# Designing a minibinder against a bacterial EIIB domain

The target is the EIIB domain of the beta-glucoside-specific phosphotransferase component EIIBCA from Dickeya chrysanthemi. The site spans several strands and their neighboring loops.

Target sequence: MNYETLASEIRDGVGGQENIISVIHCATRLRFKLRDNTNANADALKNNPGIIMVVESGGQFQVVVGNQVADVYQALLSLDGMARFS

The starting binder, 79 residues long: SEELSEEEVKEVLSKELDILDAAFRNAAKLAAEAGITEEEFKRAALLALILFLRDFYRKHMPGSPAQLERFDEAYRRQQ

In silico complex, binder last:
């Protein structure tokens, strides 16, 4: 699985690093707080084969990736400009 | 009043996913003790997650054929 490509697609799909207030993960999901949810491209995200679904709940924009989420999260933080979210 | 709104369904799903998150953490520990590799466990857990989501949508969101097809595609991709 190429987690670097998936992480880059997720960052772009949530509206880019400028749109991210914070990101954490649980066992299966990336949980974003976004500045403006309308800047996210939910259709692109949910059509991505590495993403199972997208859920907006509890003030979070959640990207369900499955139990490889820790690897995806680490790849996400390794992208240019994303290390500050650690 | 007997049907949940879309927003209420998302809240139920989020709570069930929190429960499943805890179950996956416990299962990962048991799998490691049984000598199952991390990669084997992650694959099995991913399949279980997809089946859970499909069953959840069939029960609570029966009018969502596009999403159900995406779960089926995700399952096939992991075979």

All structures and binding outcomes here are predictions from modeled target–binder complexes, not measurements.

Binder helix 1 sets Asp18 and Asp21 against target Arg29, with Asp18 also reaching Arg31. Helices 2 and 3 touch target residues including Thr28, Ile52, Met53 and Asn67. Each variant is made from, and compared with, the current lead, the best binder design so far.

## The strand surface and neighboring loops

What does K10N do on helix 1?

Prediction: It scores above the starting design. Binder Lys10 only grazes target Val55, Glu56 and Ser57, whereas Asn10 rests on Val55 and hydrogen-bonds to the Glu56 backbone. Binder Ser14 also gains a hydrogen bond to target Arg29. A short amide seems to fit better than a long, positive side chain. K10N is carried forward.

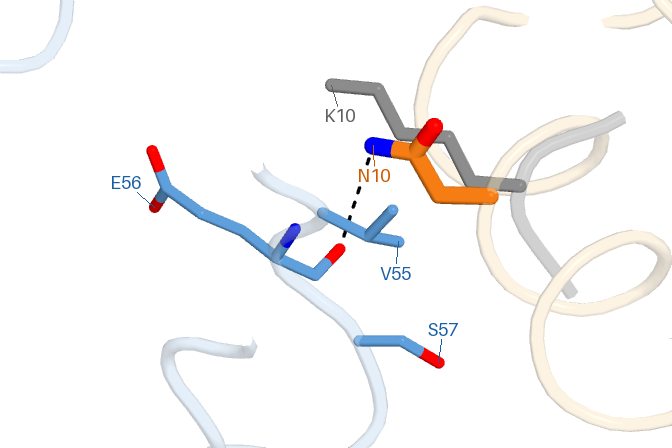
K10N beside target Val55, Glu56 and Ser57, with the old side chain gray, the new one orange and target residues blue. Only one of the repeated predictions is pictured each time, with dashes for its possible hydrogen bonds; some don't hold up in repeat predictions, and the text doesn't count them.

How do K42E and L49F fare together on helix 2?

Prediction: They come out far behind. Binder Glu42 cannot keep lysine's salt bridge to target Asp71. Phe49 reaches beyond target Thr28 to Ile52 and Val64, but binder Leu46 leaves Ile52. Charge reversal, crowding or both could be responsible.

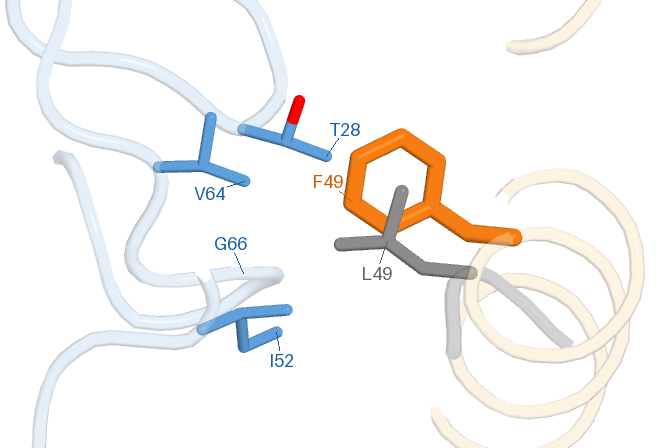
L49F with target Thr28, Ile52, Val64 and Gly66.

What about D21P with A45Q?

Prediction: This is a much poorer predicted binder. Binder Pro21 loses aspartate's salt bridge to target Arg29 and hydrogen bond to Thr28, and may distort its helix. Gln45 hydrogen-bonds to target Asn67, but the effects of the changes cannot be separated.

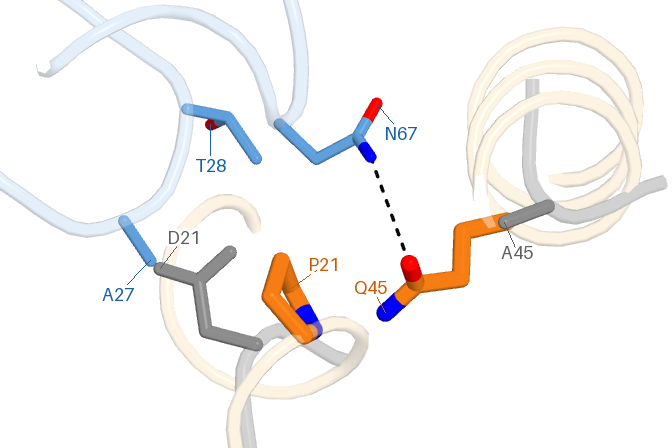
D21P and A45Q near target Ala27, Thr28 and Asn67, with the old binder laid onto the new pose.

What happens with N10F?

Prediction: It scores far below the current lead. The model finds no reliable placement for the binder. Phenylalanine has no polar group to offer the target's Glu56 backbone, and its hydrophobic ring may suit this spot poorly.

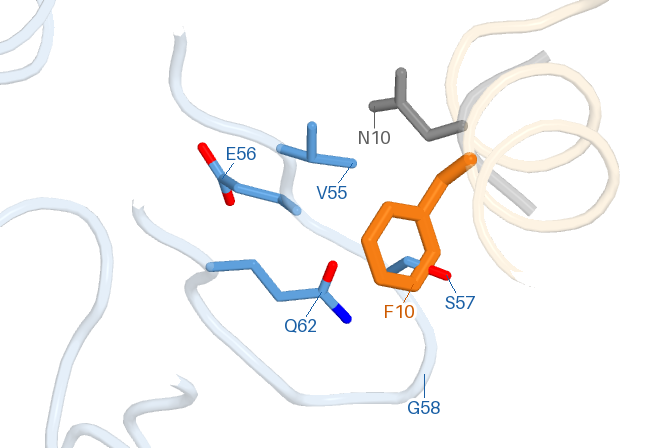
N10F laid onto the earlier pose, near target Val55, Glu56 and Ser57.

How does F41S with L46F compare?

Prediction: The pair is predicted to be strongly deleterious. Binder Phe46 adds target Gly66 and Asn67 to leucine's Ile52 contact, while Ser41 loses a faint touch on Asn67. Binder Ala45 and Arg77 lose their packing against the target. Removing the Phe41 ring might also weaken the binder's own core.

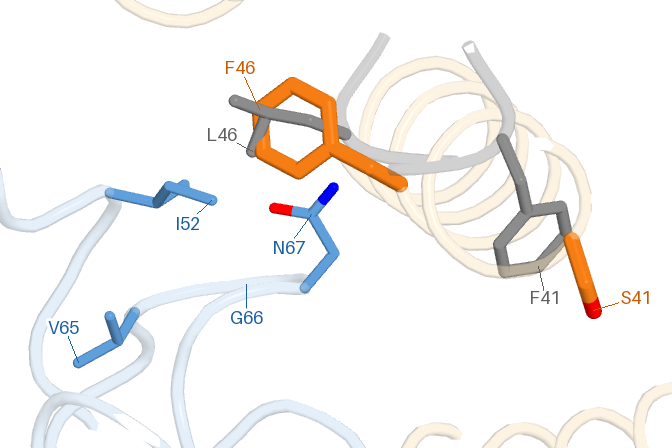
L46F and F41S with target Ile52, Val65, Gly66 and Asn67.

What does L49F do alone?

Prediction: It falls far behind the current lead. The ring again extends from target Thr28 to Ile52 and Val64, and here to Gly66. Yet binder Leu46 again leaves Ile52, and Ser14 loses its hydrogen bond to target Gln62. The added bulk may unsettle neighboring contacts.

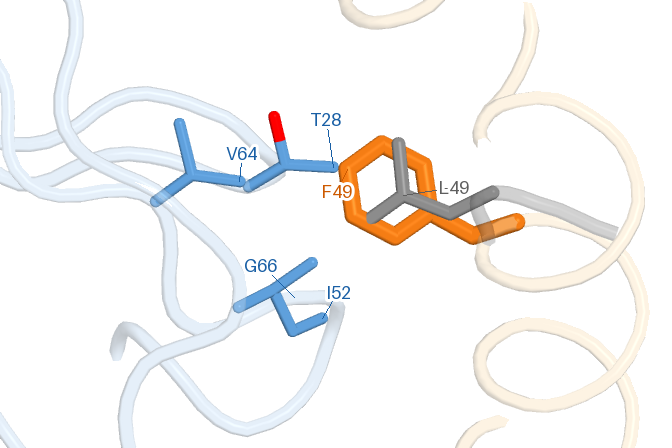
L49F among target Thr28, Ile52, Val64 and Gly66.

What comes of adding a hydroxyl with F24Y?

Prediction: The change is predicted to be harmful. The binder's ring moves from target Thr28 to Ala27, and binder Asp21 loses its hydrogen bond to Thr28. The hydroxyl may disturb the fit against this loop.

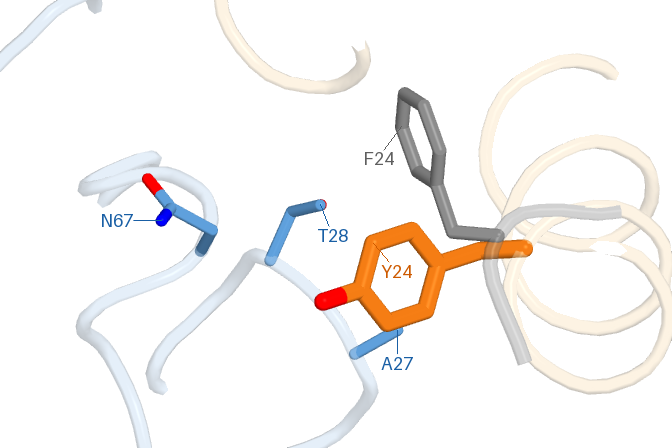
F24Y beside target Ala27, Thr28 and Asn67.

And a negative charge, with N10E?

Prediction: It is predicted to be about neutral, and the current lead keeps Asn10. Binder Glu10 only brushes target Val54 through Ser57, without asparagine's hydrogen bond to the Glu56 backbone. That bond therefore seems dispensable, and the contacts do not explain the tie.

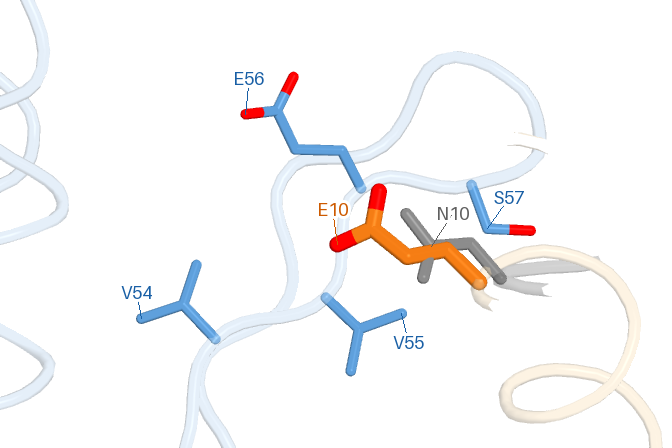
N10E along target Val54, Val55, Glu56 and Ser57.

## Around target Arg29 and Met53

What if L13Q accompanies D21I?

Prediction: The variant scores far below the current lead. It has no dependable pose. Previously, binder Leu13 covers target Met53 and Asp21 pairs with target Arg29. Each change plausibly mismatches its partner, offering a polar group to methionine and a hydrocarbon to arginine.

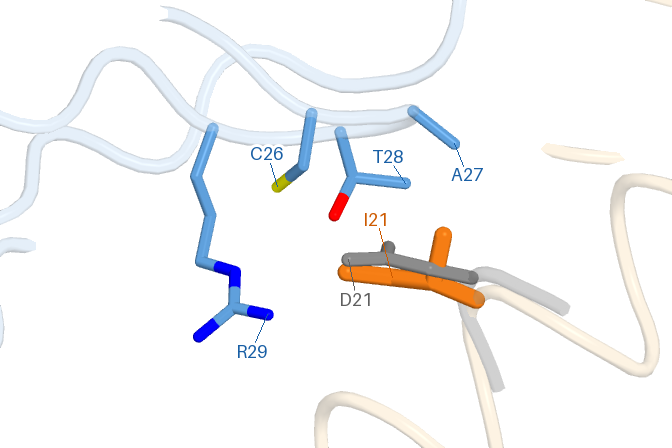
D21I laid onto the earlier pose, near target Cys26, Ala27, Thr28 and Arg29.

How does L53K fare?

Prediction: It is predicted to be very harmful. Binder Lys53 still touches target Met53 and adds a hydrogen bond to the Ile52 backbone, but helix 2 loses contacts with target Thr28, Asn67 and Asp71. Placing a charge against this hydrophobic patch probably costs more than the bond returns.

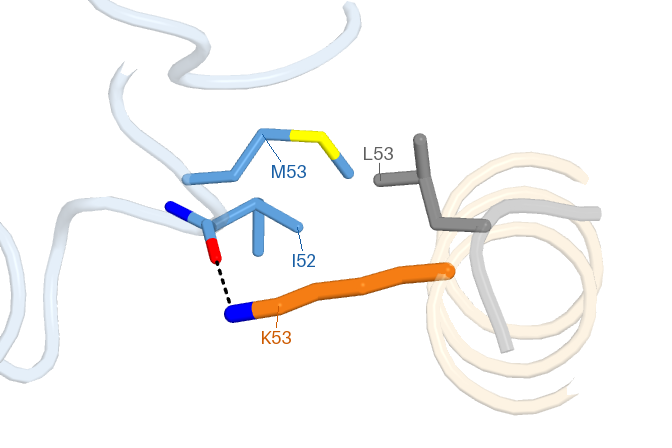
L53K against target Ile52 and Met53.

What follows from L17F with A74V?

Prediction: They come out far behind. Binder Leu17 lies against target Arg29, but neither Phe17 nor Val74 holds a steady contact. The pose shifts, and binder Asp21 and Phe24 lose target Thr28. Either larger side chain could be responsible.

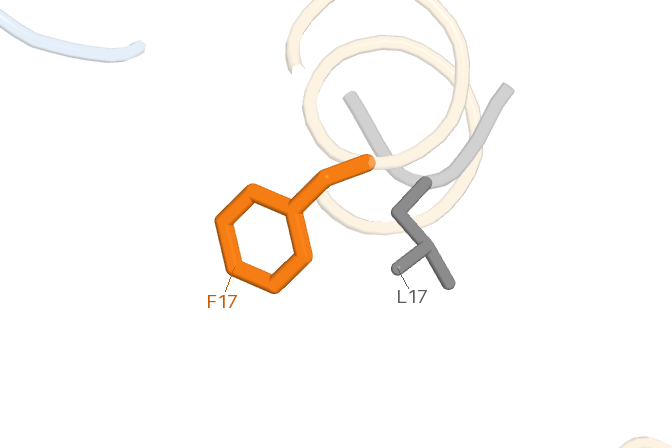
L17F with the old binder laid onto the new pose and no target residue close enough to draw.

What is the effect of D21Q?

Prediction: It gives a far poorer predicted binder. No trustworthy pose emerges. Glutamine is polar but longer and uncharged, so it cannot reproduce binder Asp21's salt bridge to target Arg29. This single change suggests that aspartate's charge, short reach or both matter.

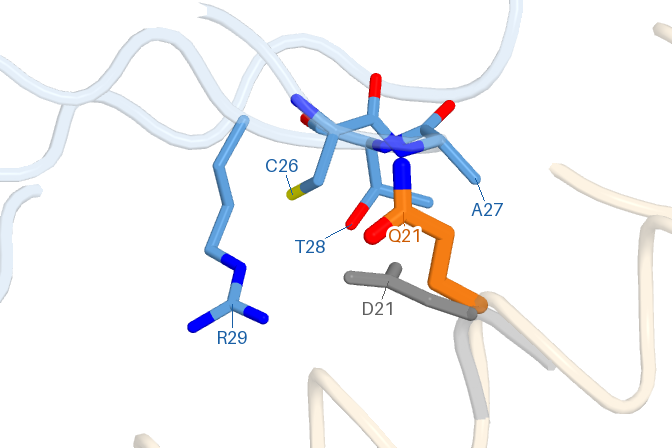
D21Q laid onto the earlier pose, beside target Cys26, Ala27, Thr28 and Arg29.

Where do L46Y and Y57M leave the design?

Prediction: It scores below the current lead. Binder Tyr46 spreads from target Ile52 to Gly66 and Asn67, and Met57 keeps tyrosine's contact with target Met53. However, binder Ser14 loses target Arg29 and Lys42 loses target Asp71, which may outweigh the wider packing.

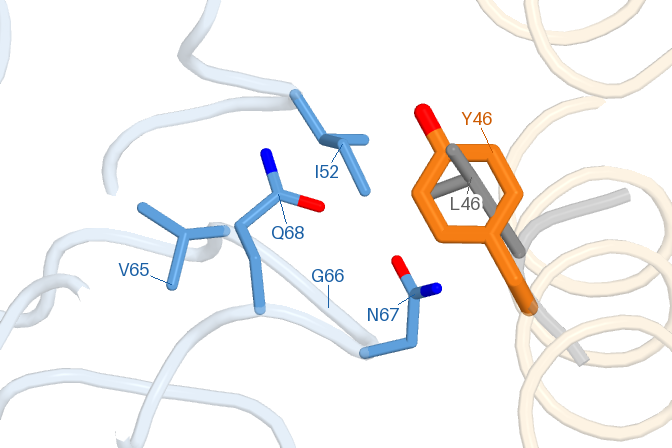
L46Y with target Ile52, Gly66 and Asn67.

What about A45L with L53F?

Prediction: Together they are predicted to be highly deleterious. The binder can no longer be placed with confidence. Its original Ala45 and Leu53 sit against target Asn67 and Met53, respectively, and there may be too little room to enlarge one or both.

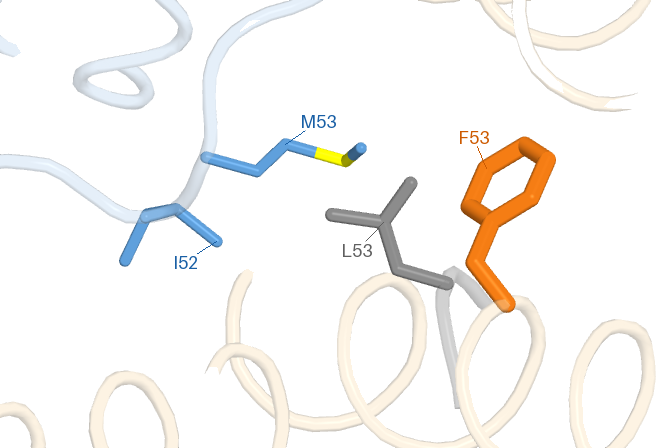
L53F laid onto the earlier pose, by target Ile52 and Met53.

What happens when S14D joins L49F?

Prediction: The pair comes out far ahead. Binder Asp14 turns serine's hydrogen bond with target Arg29 into a salt bridge, keeps Gln62 and adds a hydrogen bond to Ser57. Phe49 has no steady target contact, and binder Asp21 and Lys42 lose their links to target Thr28 and Asp71, respectively. Since L49F alone scores far lower, the gain probably comes from Asp14 complementing the arginine. Both changes are carried forward.

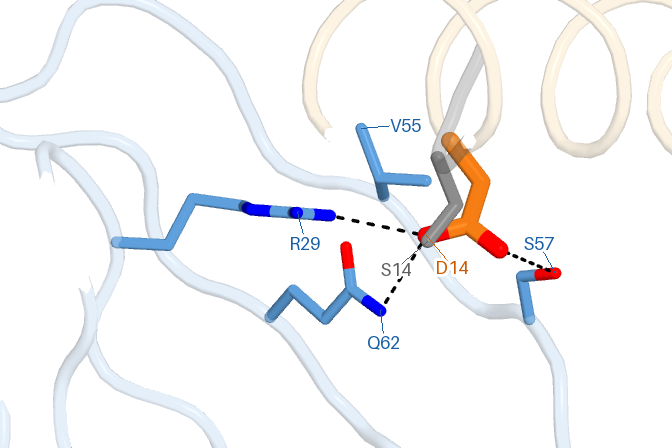
S14D with target Arg29, Val55, Ser57 and Gln62.

## The rim of the site

How does K42E fare in this new lead?

Prediction: It scores far lower. Binder residue 42 keeps its backbone hydrogen bond to target Asn67, and the current lead has no salt bridge to target Asp71 left to lose. Repulsion from that aspartate is one possible cause. Farther away, binder Leu13 leaves target Val55.

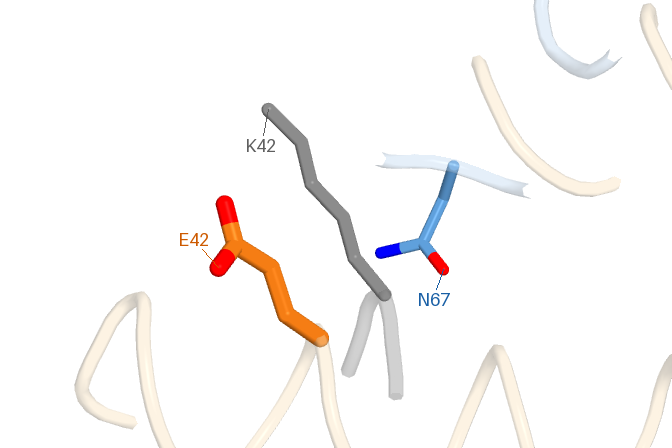
K42E near target Asn67, with the old binder laid onto the new pose.

What does A74Q do on helix 3?

Prediction: The result is a much poorer predicted binder. Where binder Ala74 hardly reaches target Ile52, Gln74 rests on it and hydrogen-bonds to the Ile51 backbone. Helix 1 meanwhile loses packing against target Val55 and Glu56, suggesting that the longer side chain changes how the binder sits.

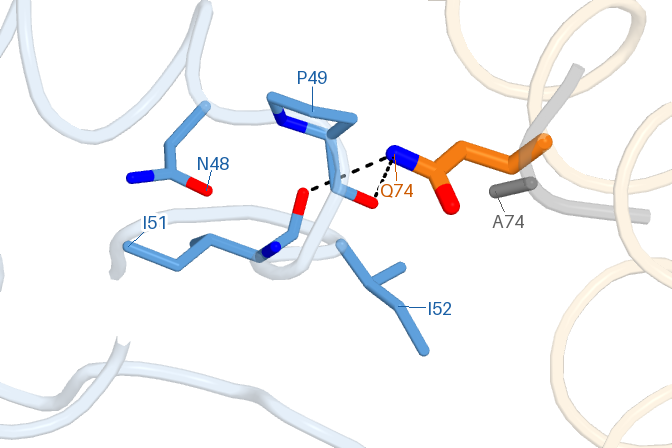
A74Q beside target Pro49, Ile51 and Ile52.

How does N10L compare?

Prediction: It lands far behind the current lead. Binder Leu10 merely skims target Val55 and Ser57 and loses the Glu56 backbone bond. Binder Leu13 and Leu17 also leave target Val55 and Val64. Taken with the other variants here, this suggests a preference for a polar side chain without positive charge.

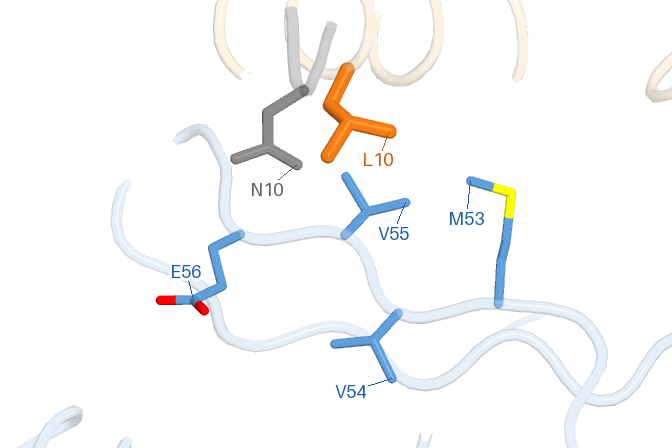
N10L along target Met53, Val54, Val55 and Glu56.

## The whole interface

The best design carries K10N, S14D and L49F. It is a far better predicted binder than the start, with a confidently modeled interface.

Final sequence: SEELSEEEVNEVLDKELDILDAAFRNAAKLAAEAGITEEEFKRAALLAFILFLRDFYRKHMPGSPAQLERFDEAYRRQQ

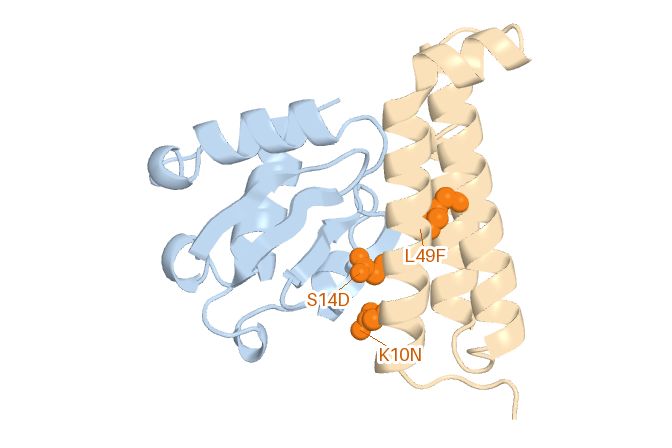
The final complex, with the target pale blue, the binder pale orange and side chains that differ from the start as orange spheres.

The predictions favor short acidic side chains facing the target's arginines: binder Asp14, Asp18 and Asp21 all pair with target Arg29, and Asp18 and Asp21 also reach Arg31. Around them, binder Leu13, Leu17 and Phe24 provide packing, while position 10 does best with asparagine or, in the earlier lead, glutamate. Binder Leu46, Ile50, Tyr57 and Phe71 supply hydrophobic cover for target Ile52 and Met53.

In the binder, the predictions disfavor hydrophobic residues at 10, replacing Asp21, tyrosine at 24, glutamate at 42, lysine at 53 and glutamine at 74. Phe49 is retained without evidence that it helps. Larger side chains often gain local contacts while the design scores lower, so the predictions favor matching charge and preserving the fit of the whole interface over adding bulk.